Interviewer: The target is an N-acetyltransferase domain-containing protein, or possibly one domain of it: MTELTFRDALPADIPTMLMLSHAGDPRGSDTPPLDPASLEDPRYRAAFDAITADPNHRLIVAERSGEVVGTLQISILPGLPRFGMSRGLLENVHIRADQRGNGLGSAMVLWAIERCREAGCGIVQLTSNKVRLDAHRFYRKLGFEPSHEGFKLML

The starting binder is a nanobody, numbered sequentially along its chain: QVQLQESGGGLVQPGGSLRLSCAASGLTSSIFVMGWFRQAPGKEREFVAMINRRSGYTDYADSVKGRFTISRDNGKNTVYLQMDSLKPEDTAVYYCAAEVVVRRGRDVWPVYTSWGQGTQVTVSS

Here is the predicted structure of the unmutated complex.
């Protein structure tokens, strides 16, 4: 049993975070191969800087034995309804494949929920690809309710 | 450290009922999910049922839906598995499991699964 540690991502984590996202692509084996040169595209650093400059957004990595084994983005969304209740949004939740099934994903999401609670959020929300039944069971296990539909429009 | 103790197994005829119990002790405040797995001879351990300790949300393997019900006591340190309409295919050693997340400070959270020793359920004519 090795300790799982959470921290804000650093620019040096960008390639690992992108690799984790690629490995978790819902297309599975149909996912195009990752071009290593693309990991250094300056648009990723620009996005990283934009996210981390805003105190309402955090890029998080989970470490185990000195390795980044998970990542997610936490966003705090101010809201007017419900007496101005803030909402937490979790995005890009990925766990390295060899670490799945041992409680790390649960700990990471529970940790993120606690950060949202500390920020004053009244709810935490996320969206999950409808075809990922294992992900749906995972979030239901953690107490999330699939009460709404997600709609996407490609621009 | 979390310890789990199962009880309630035994021999029952097809169509009968049994109620399993699992009592947790130790660092019980660090448990967020408790559940049951089973392992028949020559087969891999399989998921049966789980309950979120805080919310009460439950989930079941398809093979037991409608026949098994997981529940918890008021203190949330004991979970029960009510098994109705038992079939020979339900014969297995039933293990209680707890997912444990220890909050050692703000950002260091050791995680593990705790397992009981198992209790035998036999469904036989």
């Amino acid at each position: 049993m090795t300790e799982l540690t959470f921290r804000d991502a650093l620019p040096a984590d960008i390639p690992t975070m992108l690799m984790l996202s690629h490995a978790g692509d819902p297309r599975g084996s149909d996912t195009p191969p990752l071009d290593p040169a693309s990991l250094e595209d300056p648009r990723y650093r620009a996005a990283f800087d934009a996210i981390t400059a805003d105190p309402n957004h955090r890029l998080i990595v989970a470490e185990r034995s000195g390795e980044v084994v998970g990542t997610l983005q936490i966003s705090i969304l101010p809201g007017l309804p419900r007496f101005g209740m803030s909402r937490g949004l979790l995005e890009n939740v990925h766990i390295r494949a060899d670490q799945r099934g041992n409680g790390l994903g649960s700990a990471m999401v529970l940790w993120a929920i606690e950060r949202c609670r500390e920020a004053g959020c009244g709810i935490v929300q996320l969206t999950s690809n409808k075809v990922r039944l294992d992900a749906h069971r995972f979030y239901r296990k953690l107490g999330f309710e699939p009460s709404h539909e997600g709609f996407k429009l490609m621009l | 450290q979390v310890q789990l103790q199962e009880s309630g197994g035994g021999l029952v005829q097809p169509g009968g009922s049994l109620r399993l119990s699992c009592a947790a002790s130790g660092l019980t405040s660090s448990i967020f999910v408790m559940g049951w797995f089973r392992q028949a001879p020559g087969k891999e351990r399989e998921f049966v049922a789980m309950i979120n300790r805080r919310s009460g949300y439950t989930d079941y393997a398809d093979s037991v839906k409608g026949r098994f019900t997981i529940s918890r006591d008021n203190g949330k340190n004991t979970v029960y598995l009510q098994m109705d309409s038992l079939k020979p295919e339900d014969t297995a050693v039933y293990y209680c499991a707890a997912e444990v997340v220890v909050r050692r400070g703000r950002d260091v959270w050791p995680v593990y699964t705790s397992w009981g020793q198992g209790t035998q359920v036999t469904v036989s004519s």

Where does it sit?

Designer: Its CDR3 lies along the target's N-terminal strand and the helix spanning L104 to E118, while CDR2 meets the target helix bearing R137, R140 and K141. All structures and binding effects here are computed from models, not measured.

Interviewer: Binder R106 pairs with target E118 but sits near positive R58 and R115; binder V111 touches target G103 and A107. Are R106E and V111M together worth it?

Designer: Probably not; binding is predicted to fall. No reliable pose emerges. Charge reversal may repel E118, or methionine may crowd the helix; the effects can't be separated.

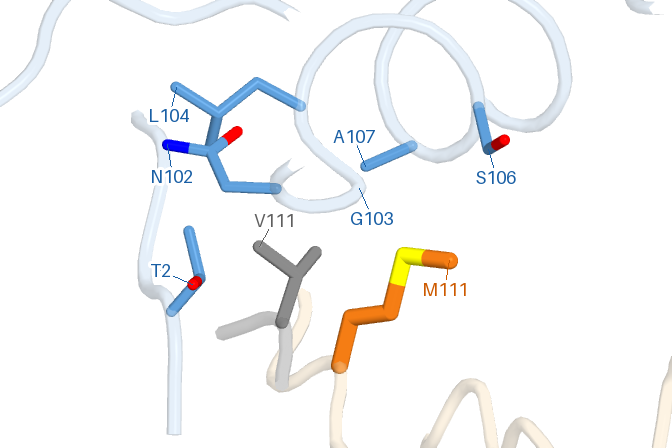
V111M near target G103 and A107, with the old side chain gray, the new one orange and target residues blue. Here and below, any dashes link polar atoms that lie close in one sampled model; some don't hold up in repeat predictions, and the text doesn't count them.

Interviewer: Binder D59 forms a salt bridge with target R137. Is D59S worth synthesizing for tighter binding?

Designer: No, it is predicted to bind worse. The model finds no dependable placement, plausibly because neutral serine cannot replace the charge pairing.

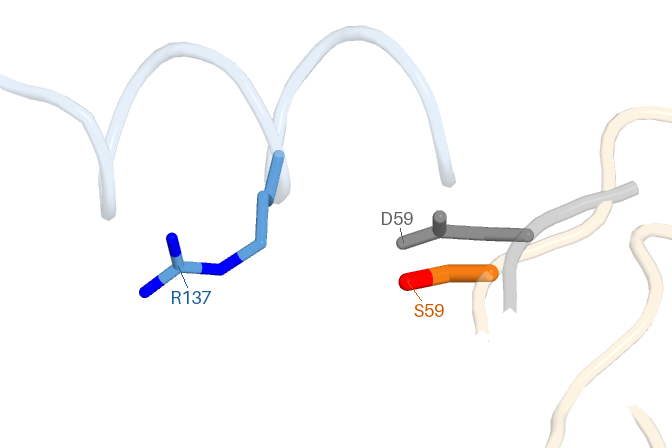
D59S beside target R137.

Interviewer: Binder F32 rests on target S106, L110 and L142. Binder W109 contacts target F6, L110 and W111, with a backbone bond to L4. Might F32I with W109K be expected to bind more poorly?

Designer: Yes, much poorer binding is expected, with no convincing pose. Both aromatics leave a largely hydrophobic surface and a charge arrives, though neither replacement can be blamed individually.

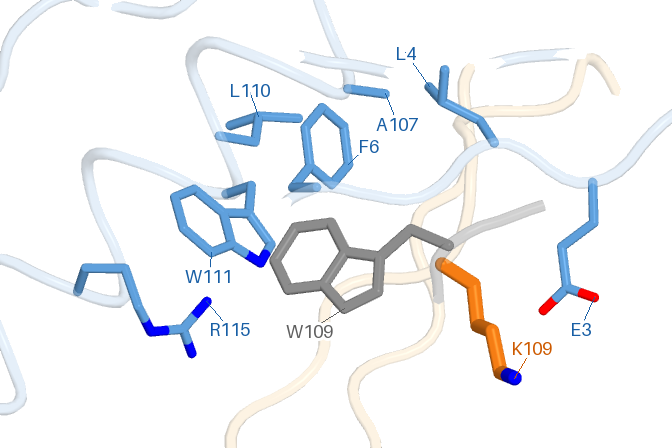
W109K among target F6, L110 and W111.

Interviewer: Is W109L alone, at that same patch, expected to increase affinity?

Designer: No, a decrease is expected, and the pose is uncertain. Hydrophobicity alone seems insufficient; leucine probably cannot cover what tryptophan's broad rings do.

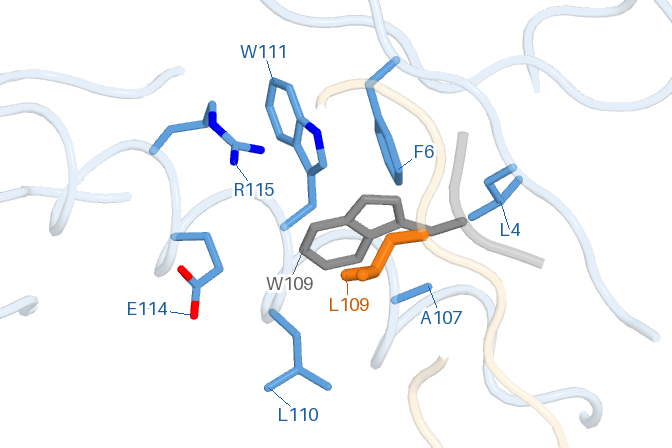
W109L near target F6, L110 and W111.

Interviewer: Binder N52 hydrogen-bonds to target K141's backbone, and binder V108 touches target E3. True or false: N52S with V108T would favor binding.

Designer: True, by prediction, and this variant becomes the current lead. S52 keeps the bond and also nestles against K141. T108, valine's size but with a hydroxyl, still touches E3 and adds a hydrogen bond to target T5. Either could contribute.

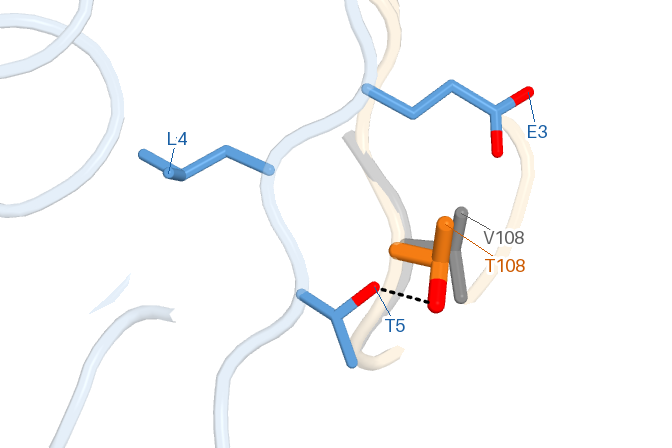
V108T beside target E3, L4 and T5.

Interviewer: Binder R54, in CDR2, sits close to target R117. Is R54I worth it?

Designer: Probably, yes. A gain is predicted, so it carries forward. Isoleucine settles against target L142, apparently trading repulsion between positive charges for hydrophobic contact.

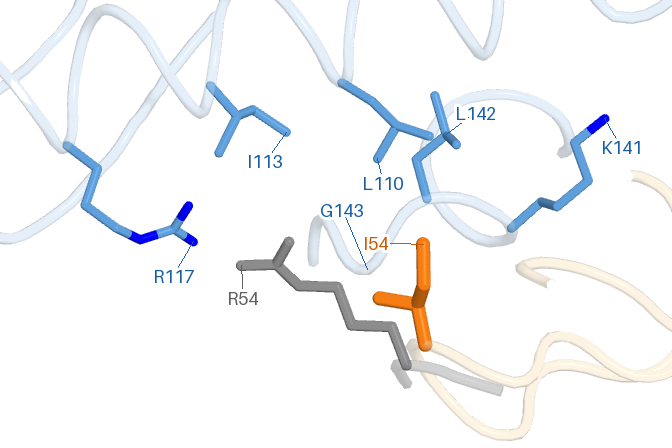
R54I near target R117 and L142.

Interviewer: Binder Y57 lies against target R140 and K141. Would you synthesize Y57F for tighter binding?

Designer: Probably not; predicted binding looks unchanged, so tyrosine stays. Phenylalanine keeps both contacts and also touches R137, suggesting the ring matters more than the hydroxyl.

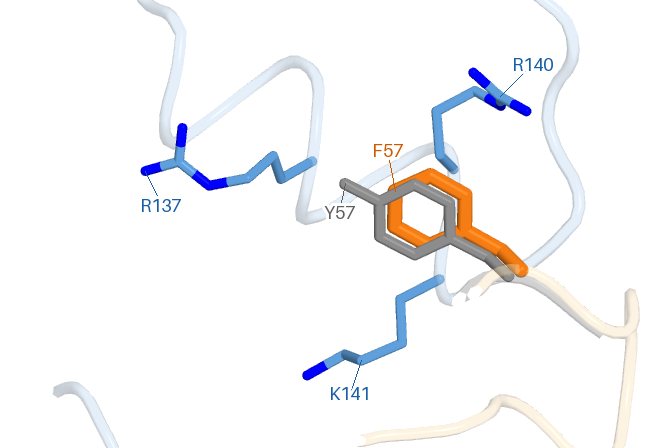
Y57F against target R137, R140 and K141.

Interviewer: Binder I54 touches target L142, and binder S55 hydrogen-bonds to target R140's backbone. Might I54M with S55W be expected to bind more poorly?

Designer: Yes, poorer binding is expected. W55 reaches target L142 and G143, but M54 has no lasting contact. Binder V33 loses its contact with K141, and S52 its hydrogen bond there. Together, the replacements may displace the loop.

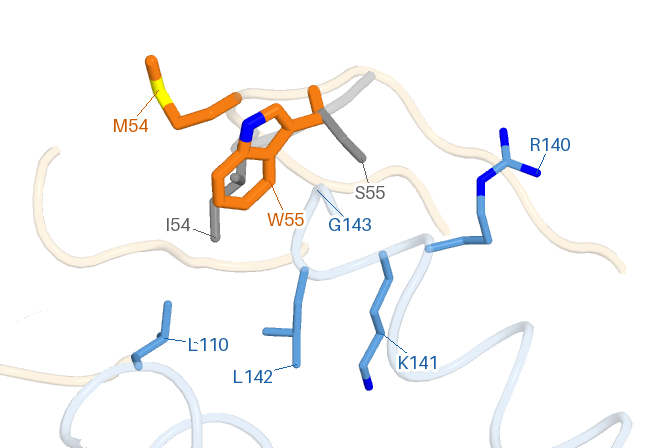
S55W and I54M near target R140, K141, L142 and G143.

Interviewer: Binder D59 pairs with target R137. In the current lead, binder V111 touches target L4 and G103 and bonds to T2, backbone to backbone. Is D59G with V111N expected to increase affinity?

Designer: No, a large decrease is expected, without a trustworthy pose. Losing the salt bridge and making a hydrophobic contact polar could both hurt.

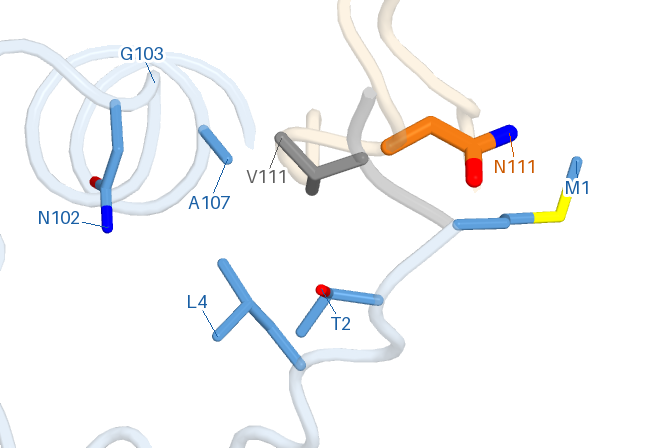
V111N, laid onto the earlier design's pose, near target T2, L4 and G103.

Interviewer: True or false: S55K, replacing the binder serine bonded to target R140's backbone, would favor binding.

Designer: False; predicted binding is about the same, and serine stays. Lysine touches target G143 instead, so that hydrogen bond seems dispensable.

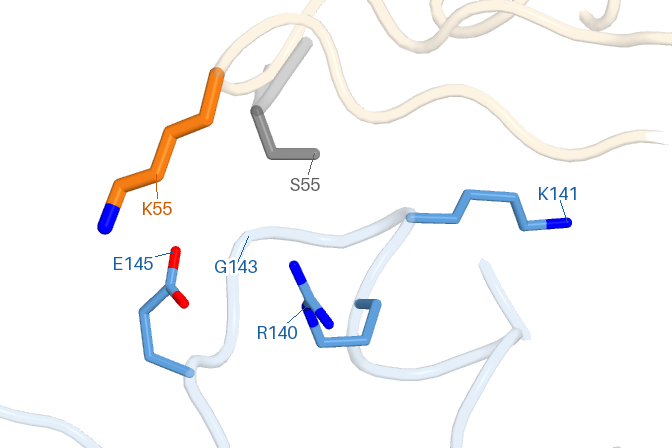
S55K near target R140 and G143.

Interviewer: Binder E99, in CDR3, forms a salt bridge with target K141. Is E99A worth it?

Designer: Probably not; binding is predicted to fall sharply, and no credible pose remains. Alanine presumably leaves that lysine surrounded by binder residues without a countercharge.

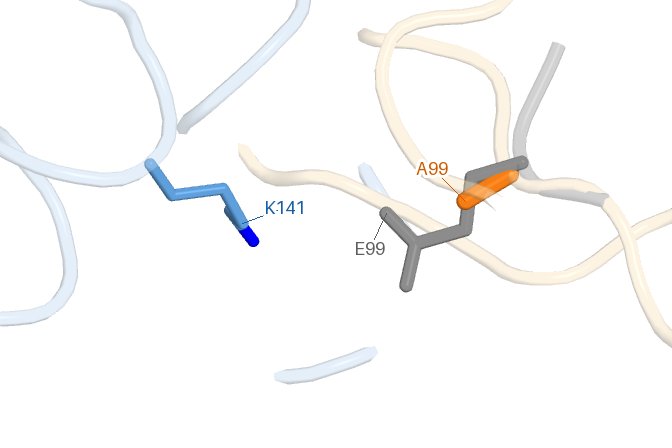
E99A, laid onto the earlier design's pose, beside target K141.

Interviewer: Binder S52 both touches target K141 and bonds to its backbone. Is the reversal, S52N, worth synthesizing?

Designer: No, it is predicted to bind worse than the current lead. Asparagine keeps the bond but not the close fit, while binder I54 loses target L142 and binder S55 loses its bond to R140. Serine's smallness seems to let the loop sit closer.

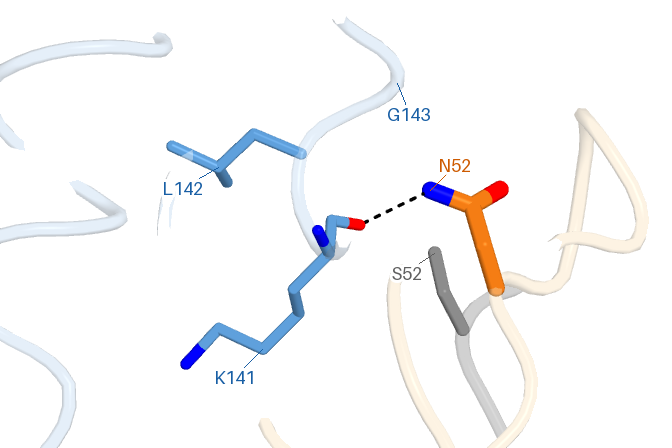
S52N near target K141, L142 and G143.

Interviewer: Might S52W, at that same spot against target K141, be expected to bind more poorly?

Designer: Yes, far poorer binding is expected. The model cannot place it reliably, consistent with there being little room here.

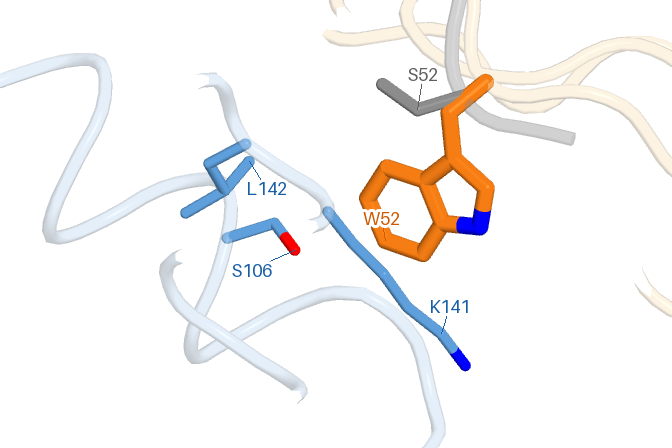
S52W near target S106, K141 and L142.

Interviewer: Binder P110 touches target M1 in the current lead. Is P110R expected to increase affinity?

Designer: Yes, a large increase is expected, making this the current lead. Arginine keeps M1 and forms a salt bridge with target E3, probably the main benefit. Binder W109 also gains contact with target A107, although binder T108 loses its bond to T5.

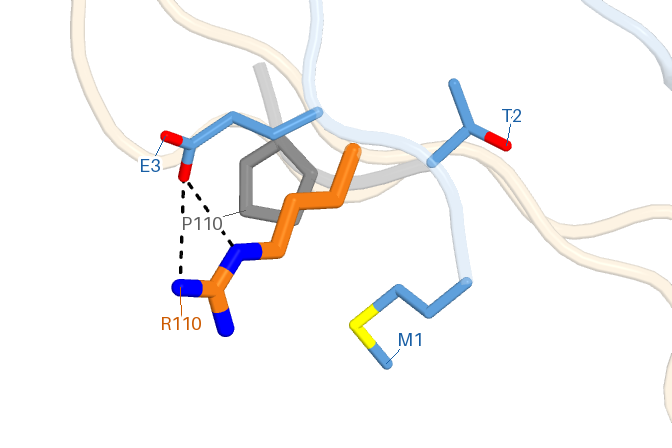
P110R beside target M1, T2 and E3.

Interviewer: Binder W109 now touches target F6, A107, L110, W111 and E114, while binder R110 pairs with target E3. True or false: W109E with R110Y would favor binding.

Designer: False; it is predicted to disfavor binding strongly. E109 keeps the backbone bond to target L4 but loses L110 and E114. Y110 touches M1 and E3 without a salt bridge. Binder V111 gains target A107, apparently too little to offset an acid on a hydrophobic patch and a lost charge pair.

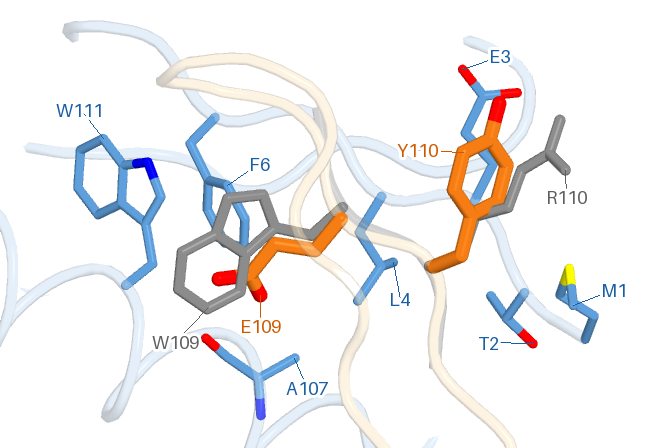
W109E and R110Y near target E3, F6 and W111.

Interviewer: Which design comes out best overall?

Designer: The one carrying N52S, R54I, V108T and P110R, confidently modelled and predicted to bind far better than the start: QVQLQESGGGLVQPGGSLRLSCAASGLTSSIFVMGWFRQAPGKEREFVAMISRISGYTDYADSVKGRFTISRDNGKNTVYLQMDSLKPEDTAVYYCAAEVVVRRGRDTWRVYTSWGQGTQVTVSS

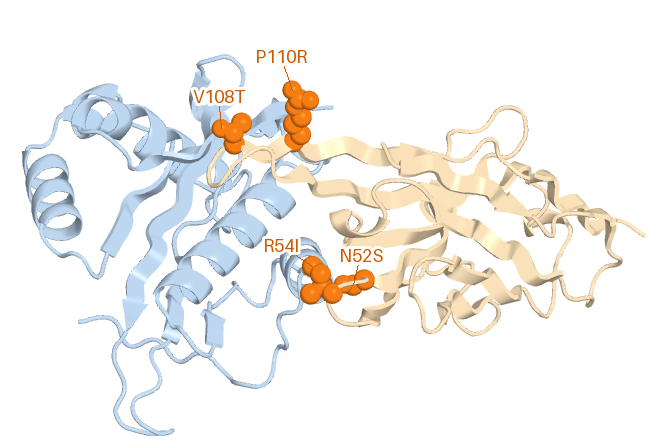
The final complex, with the target pale blue, the binder pale orange and side chains that differ from the start as orange spheres.

Interviewer: So what does this target want from a binder?

Designer: The predictions favor complementary charges: binder D59 for target R137, E99 for K141, and R110 for E3. They favor tryptophan at binder 109, covering target F6, L110 and W111, within a CDR3 that pairs backbones with the N-terminal strand. In CDR2, they favor small serine at 52 and hydrophobic isoleucine at 54, against target K141 and L142, while 55 tolerates lysine and 57 phenylalanine. Binder F32, R106, T108 and V111 also make contact, but change only in pairs, so their individual preferences remain uncertain. The predictions argue against removing those salt bridges, enlarging 52, shrinking 109, or placing a positive charge near target R117.